# Side-chain edits in a minibinder against the phosphohistidine phosphatase SixA

The target is SixA from an Oceanospirillales bacterium, possibly a single domain of it: MKKNIFIVRHGHADFDADIDFNRPLTTRGIQAVKQTTSFIAKQAKKQQLNPQICISSAAKRTQQTAEIICQTLAIQTYESHKELYATNVSKWLEYINQQQTSDIIIVGHNPTLSQMVNTFCGYNLHLKPANCALIQLEIKPDGIVYPANLLALSTENS

The starting design is a minibinder of 65 residues: MDYDFANFSEEEFKKFLEQLADVFGIDPTAAEAAEFRRLLRAARGDPEELSRLMNEFIRRYRRRR

The site on the target combines helical residues (Val89, Gln115 and Asn118 to Phe120) with two loop segments, Gly122 to Asn124 and Asp142 to Pro147. The binder's N-terminal loop follows the first segment, its helix 1 meets the helical residues, and its helix 3 lies along the second segment. All structures and outcomes here are computed predictions, not measurements. Each design is made from the running best, initially the starting design, and is compared with it.

## Design 1: Gln19Pro/Phe24Ala

With Gln19Pro/Phe24Ala, both in helix 1, the binder comes out far behind in the prediction. The model cannot place it reliably. Binder Gln19 only grazes the target, whereas Phe24 rests against target Phe120. Alanine removes that aromatic surface and proline tends to disrupt a helix, so either could be responsible.

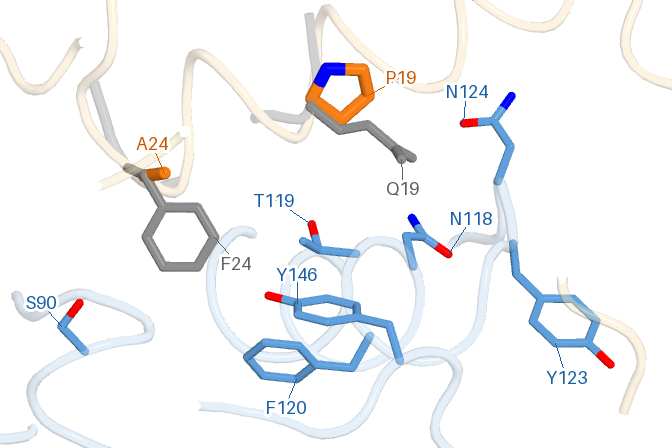
Gln19Pro/Phe24Ala is laid onto the earlier pose, with old side chains gray, new ones orange and target residues, including Thr119, Phe120 and Tyr123, blue. Here and below, any dashes link polar atoms that lie close in one sampled model; the text follows the consensus of the predictions, so the two can differ.

## Design 2: Val23Asp/Ser51Ala

Val23Asp/Ser51Ala makes binding much less likely, by the model, and leaves the pose uncertain. Binder Val23, in helix 1, sits against target Val89 and Gln115, where a charge may be costly to bury. In helix 3, alanine lacks the hydroxyl with which Ser51 hydrogen-bonds to the backbone of target Tyr146.

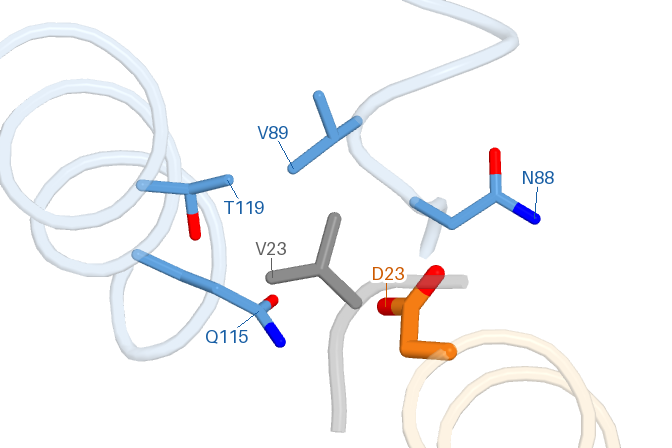
Val23Asp is shown near target Val89, Gln115 and Thr119.

## Design 3: Gln19Asp/Val23Tyr

The prediction puts Gln19Asp/Val23Tyr far behind, with no dependable complex. Tyrosine may be too large for the space that binder Val23 fills beside target Val89. Aspartate also adds a charge at position 19 and is a poor helix former, so the cause is unresolved.

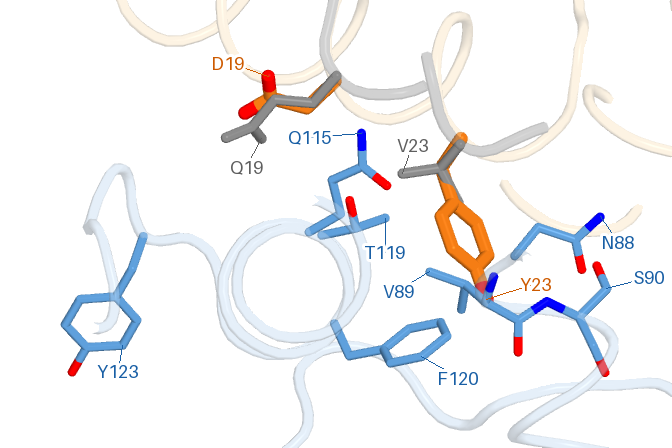
Gln19Asp/Val23Tyr is laid onto the earlier pose near target Val89, Gln115 and Thr119.

## Design 4: Asp2Leu/Phe24His

Asp2Leu/Phe24His also falls far behind in the prediction. Binder Leu2 only brushes target Tyr123, against which Asp2 rested, and His24 gives up target Phe120 for a faint contact with target Tyr146. Binder Phe16 gains target Thr119, but Tyr3 loses its backbone hydrogen bond to target Gly122 and Phe5 leaves target Tyr146. The more polar histidine may suit this hydrophobic patch poorly, although the loop edit could also shift the interface.

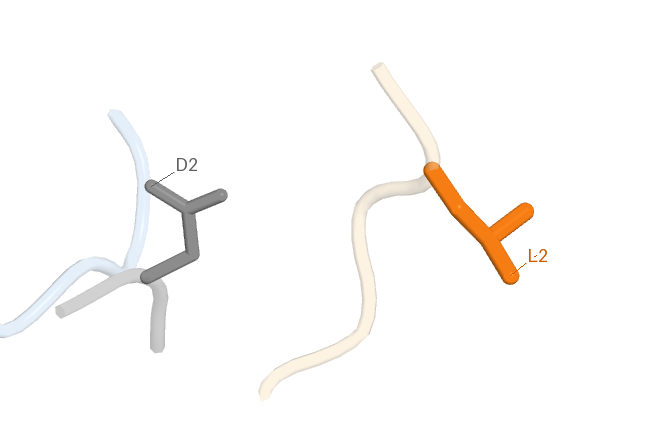
Asp2Leu is shown with the old binder laid onto the new pose and no target residue close enough to be drawn.

## Design 5: Lys15Gln/Leu20Tyr

By the model, the helix 1 pair Lys15Gln/Leu20Tyr is much less likely to bind. No trustworthy pose emerges. Binder Lys15 and Leu20 make only glancing contact with target Asn124 and Thr119, respectively, so lost contacts explain little. The larger tyrosine might crowd the interface or the binder's own core.

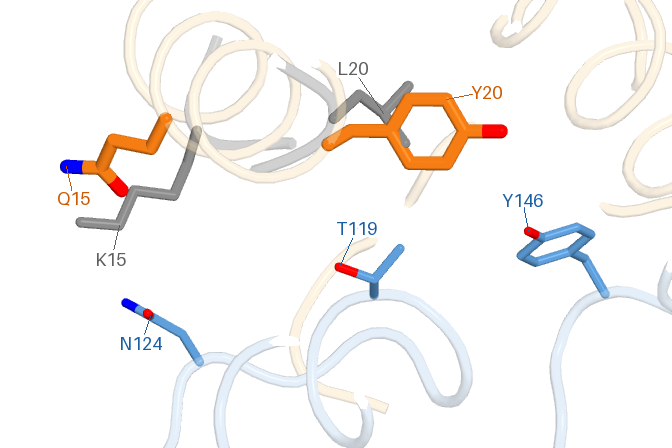
Lys15Gln/Leu20Tyr is shown with target Thr119, Asn124 and Tyr146.

## Design 6: Lys15Asn/Ser51Phe

Lys15Asn/Ser51Phe trails the running best by a wide margin in the prediction, and its placement is uncertain. Binder Lys15 offers little contact to lose, but phenylalanine at 51 removes the hydrogen bond to the backbone of target Tyr146 and adds considerable bulk. As in design 2, loss of the serine is a plausible but unisolated cause.

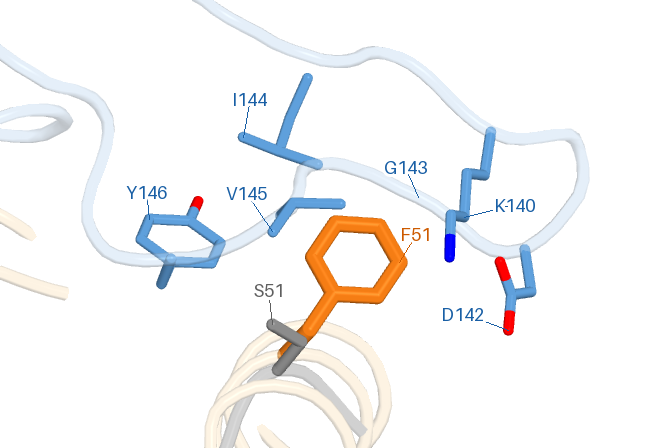
Ser51Phe is laid onto the earlier pose beside target Ile144, Val145 and Tyr146.

## Design 7: Asp2Lys/Pro47Arg

Asp2Lys/Pro47Arg comes out ahead in the prediction and becomes the running best. Binder Lys2 keeps the contact with target Tyr123. In helix 3, Pro47 only skims target Tyr146, whereas Arg47 hydrogen-bonds to the backbone of target Pro147. Binder Phe24 moves from target Phe120 to Thr119, and Phe5 loses target Tyr146 and Pro147. A long hydrogen-bond donor suits an exposed backbone carbonyl and may outweigh these losses, but the charge reversal at position 2 could also contribute.

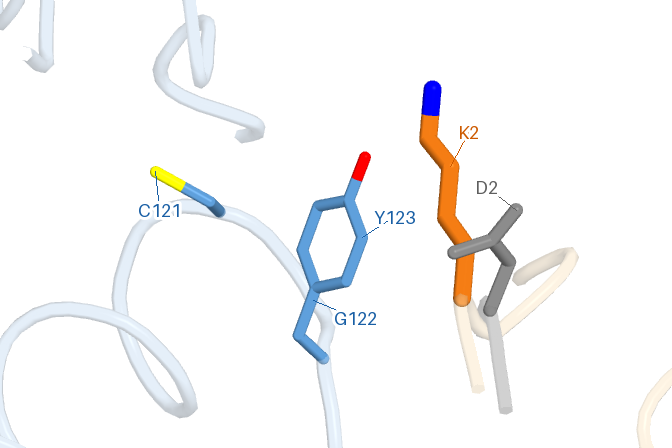
Asp2Lys is shown beside target Cys121, Gly122 and Tyr123.

## Design 8: Phe16Tyr/Gln19Pro

The helix 1 pair Phe16Tyr/Gln19Pro is less likely to bind, by the model. Binder Phe16 has no consistent target contact, while Tyr16 lies against target Thr119 and hydrogen-bonds to it and to target Tyr146. Pro19 settles against target Val89, Thr119 and Phe120, and binder Val23 loses target Gln115. The added contacts do not explain the setback, which may reflect proline distorting the helix.

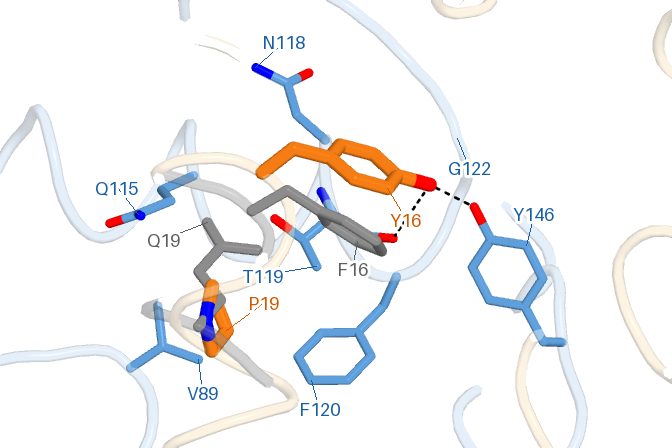
Phe16Tyr/Gln19Pro is shown near target Val89, Thr119, Phe120 and Tyr146, with the old binder laid onto the new pose.

## Design 9: Tyr3Lys/Ser51Ala

Tyr3Lys/Ser51Ala lands far behind in the prediction, without a credible pose. In the running best, binder Tyr3 bonds backbone to backbone with target Gly122 and lies along target Gly122 to Asn124. Lysine could in principle keep that bond but lacks the flat ring, while Ala51 again forfeits the bond to target Tyr146. Weakening both ends of the interface is a reasonable explanation.

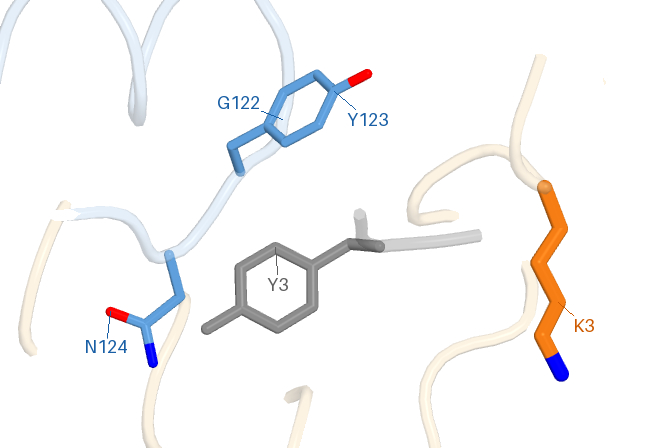
Tyr3Lys is laid onto the earlier pose beside target Gly122, Tyr123 and Asn124.

## Design 10: Lys2Phe/Tyr3Val

The model places Lys2Phe/Tyr3Val behind the running best. Binder Phe2 still rests on target Tyr123, and Val3 keeps the backbone bond to target Gly122, but the tyrosine's packing along that loop disappears. Binder Phe5 regains target Tyr146 and Pro147, while Phe24 loses target Thr119. The backbone pairing thus tolerates valine, though the ring seems to add something useful.

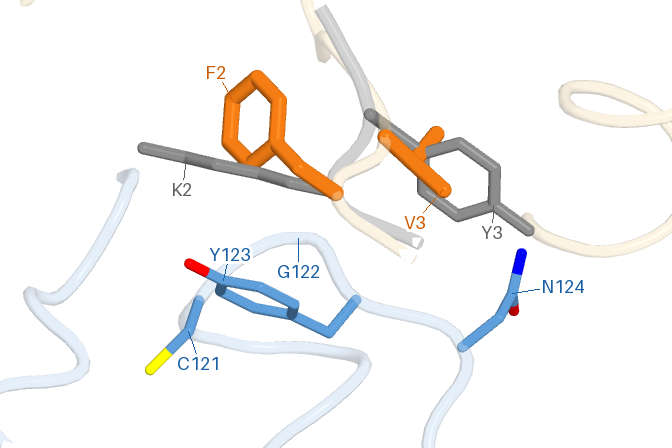
Lys2Phe/Tyr3Val is shown beside target Gly122, Tyr123 and Asn124.

## Design 11: Val23Gln/Phe24Lys

Binding is much less likely, by the model, after Val23Gln/Phe24Lys. The complex is too uncertain to show new contacts. Binder Val23 covers target Val89 and Gln115, and Phe24 meets target Thr119. Replacing both with flexible polar side chains probably deprives helix 1 of its hydrophobic footing.

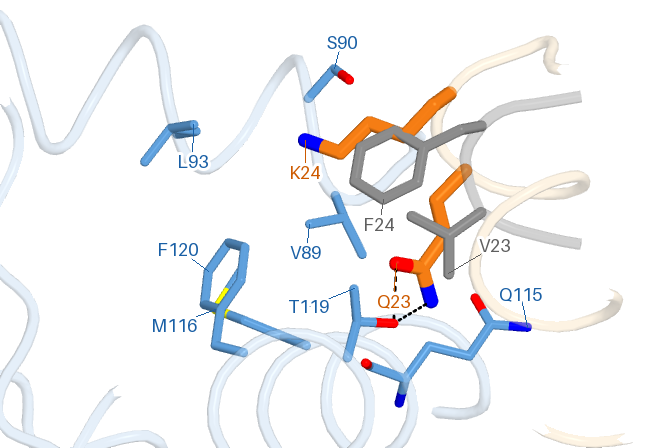
Val23Gln/Phe24Lys is shown with target Val89, Gln115, Thr119 and Phe120.

## Design 12: Asn55Met/Ile58Trp

In helix 3, Asn55Met/Ile58Trp brings a large predicted setback and no settled pose. Binder Asn55 sits against target Gly143 and hydrogen-bonds to the backbone of target Ile144, a role methionine cannot readily fill. Binder Ile58 only brushes target Tyr146, and tryptophan may need more room than is available.

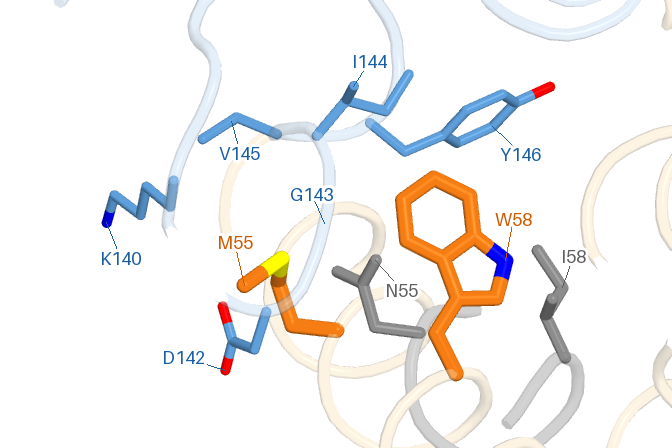
Asn55Met/Ile58Trp is shown near target Gly143, Ile144 and Tyr146.

## Design 13: Lys2Phe/Phe5Leu

Lys2Phe/Phe5Leu comes out far behind in the prediction. Binder Phe2 makes only slight contact with target Gly122 and Tyr123, and position 5 exchanges target Gly122 for Tyr146. Binder Met1 loses a backbone hydrogen bond to target Asn124, and Tyr3 loses target Tyr123 and Asn124. The N-terminal loop appears to loosen. Since Phe2 keeps its contact in design 10, loss of the Phe5 ring may contribute.

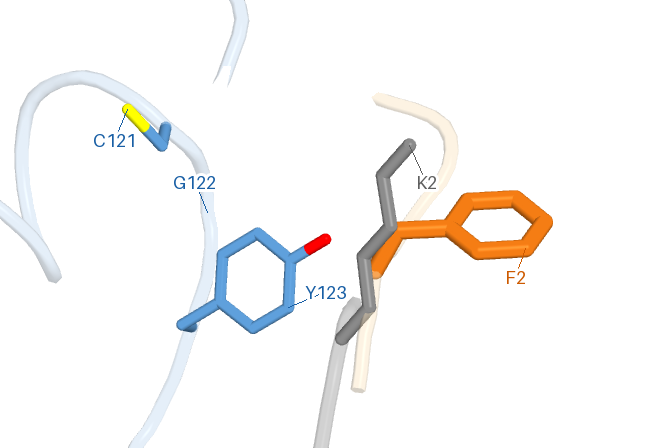
Lys2Phe is shown beside target Cys121, Gly122 and Tyr123.

## Design 14: Phe16Tyr/Leu50Ile

Phe16Tyr/Leu50Ile is more likely to bind, by the model, and is carried forward as the running best. Unlike Phe16, binder Tyr16 rests against target Thr119 and hydrogen-bonds to its backbone, as the added hydroxyl permits. In helix 3, Ile50 sits against target Tyr146, which Leu50 only grazed, and binder Phe5 recovers target Tyr146 and Pro147. Either edit could supply the gain. The result also points toward proline as the liability in design 8.

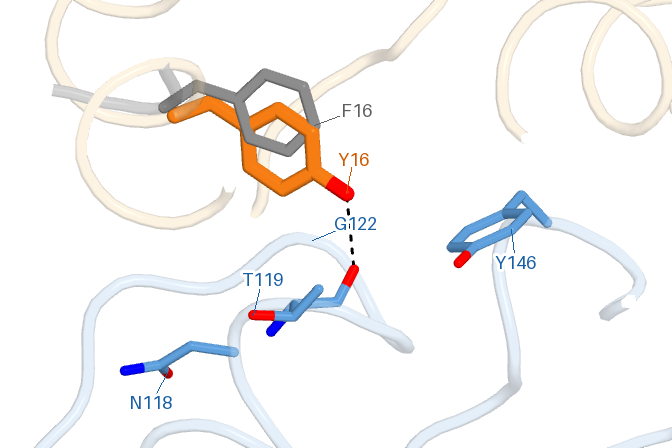
Phe16Tyr is shown with target Asn118, Thr119, Gly122 and Tyr146.

## Design 15: Leu17Met/Gln19Pro

Against the new running best, Leu17Met/Gln19Pro finishes far behind in the prediction. Neither residue at binder position 17 holds a target contact. Gln19 lightly touches target Asn118, Thr119, Tyr123 and Asn124, whereas Pro19 skims only Thr119, and binder Phe5 loses target Tyr146. Proline lacks the backbone NH that a helix needs, which may matter more than these small changes.

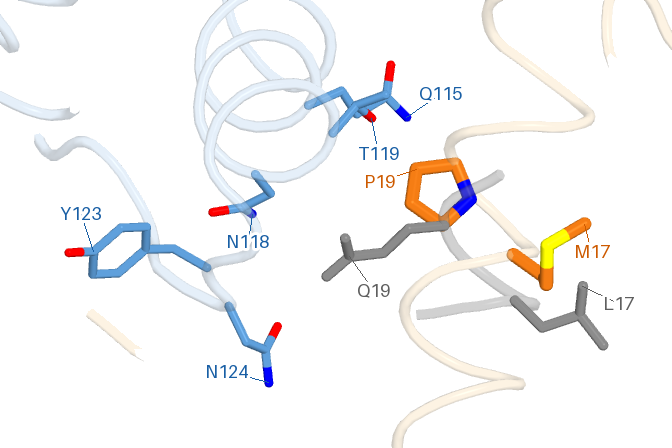
Leu17Met/Gln19Pro is shown with target Asn118, Thr119, Tyr123 and Asn124.

## Design 16: Ala6Ser/Gln19Pro

The model finds Ala6Ser/Gln19Pro much less likely to bind. It offers no reliable placement. Binder Ala6 lies in the N-terminal loop without a lasting target contact, and serine is a modest change, so proline in helix 1 is the likelier cause.

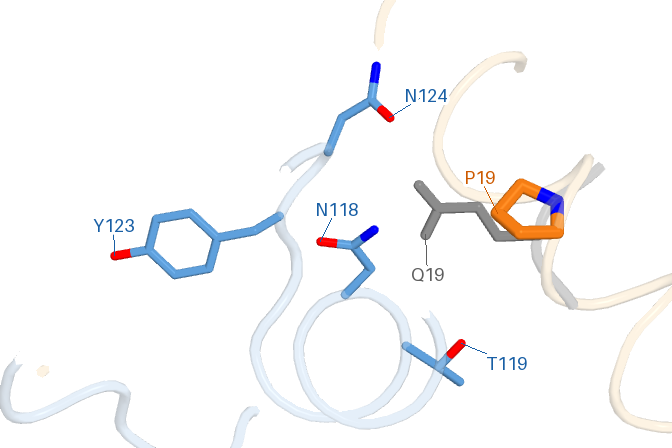
Gln19Pro is laid onto the earlier pose near target Asn118, Thr119, Tyr123 and Asn124.

## Design 17: Glu18Gln/Gln19Pro

Glu18Gln/Gln19Pro drops far behind in the prediction. Binder position 18 does not engage the target before or after, and Pro19 just reaches target Thr119. Binder Phe5 loses target Tyr146 and Pro147, and Phe24 loses target Thr119. Losses this far from the edits suggest that helix 1 sits differently.

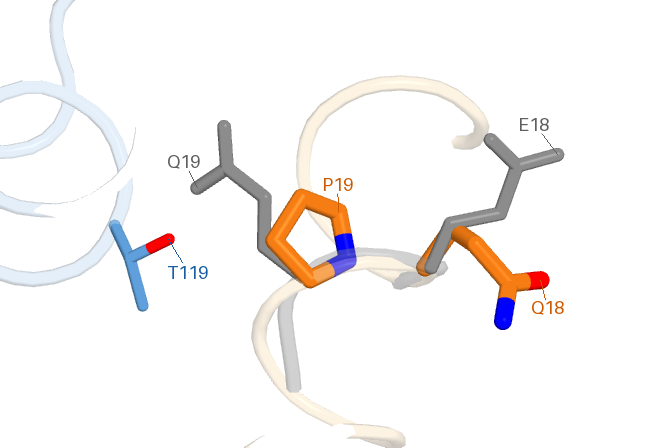
Glu18Gln/Gln19Pro is shown near target Thr119, with the old binder laid onto the new pose.

## Design 18: Gln19Pro/Glu48Ala

With Gln19Pro/Glu48Ala, binding is again much less likely, by the model. Binder position 48, in helix 3, has no regular target contact in either form. Pro19 grazes only target Gln115, and binder Leu20 gains target Thr119. These contacts hardly explain so large a fall. Proline at 19 is never tested alone, but its poor showing with every partner suggests a cost to the helix itself.

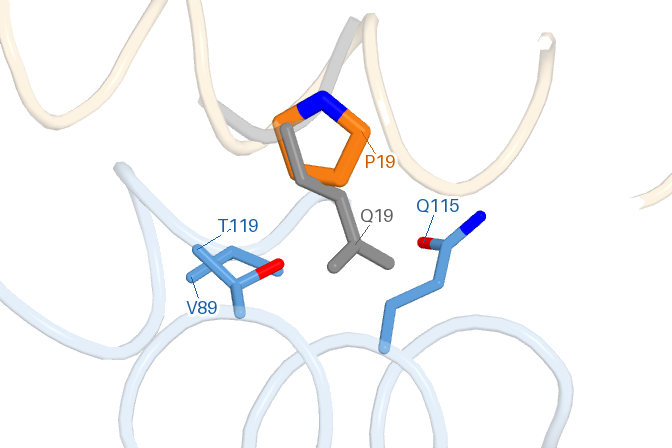
Gln19Pro is shown near target Val89, Gln115 and Thr119, with the old binder laid onto the new pose.

## The resulting design

Design 14 is the overall best, carrying Asp2Lys/Phe16Tyr/Pro47Arg/Leu50Ile. It comes out far ahead of the starting design in the prediction, and its interface is modelled with confidence.

Its sequence is: MKYDFANFSEEEFKKYLEQLADVFGIDPTAAEAAEFRRLLRAARGDREEISRLMNEFIRRYRRRR

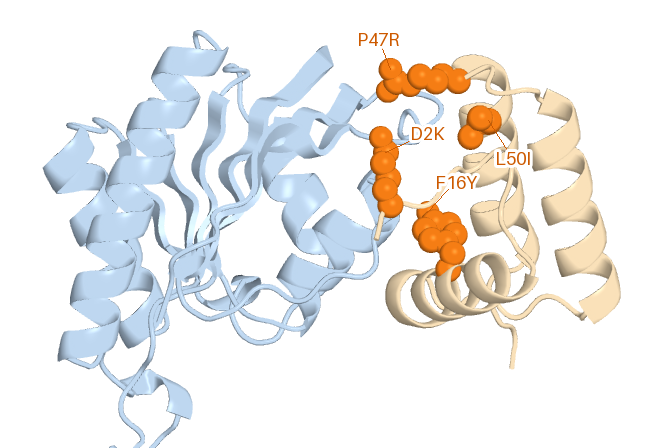
The whole final complex is shown with the target pale blue, the binder pale orange and the side chains that differ from the start as orange spheres.

## What the predictions favor against SixA

Along target Gly122 to Asn124, the predictions favor backbone pairing through binder Met1 and Tyr3. They also favor aromatic rings at binder positions 3 and 5, with Phe5 bridging target Gly122, Tyr146 and Pro147. Lysine at binder position 2 suits the contact with target Tyr123.

At the helical patch, the preferred binder has a compact hydrophobic Val23 against target Val89 and Gln115, and Phe24 against target Thr119 and Phe120. Binder Tyr16 combines a ring with a hydrogen bond to the backbone of target Thr119.

Along target Gly143 to Pro147, the model favors polar side chains that reach the backbone: binder Arg47 to target Pro147, Ser51 to target Tyr146, and Asn55 to target Ile144. The hydrophobic binder residues Ile50 and Met54 cover target Tyr146.

Because the edits come in pairs, individual preferences remain inferences. The predictions argue against proline at binder position 19, polar or bulky replacements at 23, small or polar ones at 24, and tyrosine at 20. They also disfavor losing the rings at 3 and 5 or the hydrogen-bonding side chains at 51 and 55.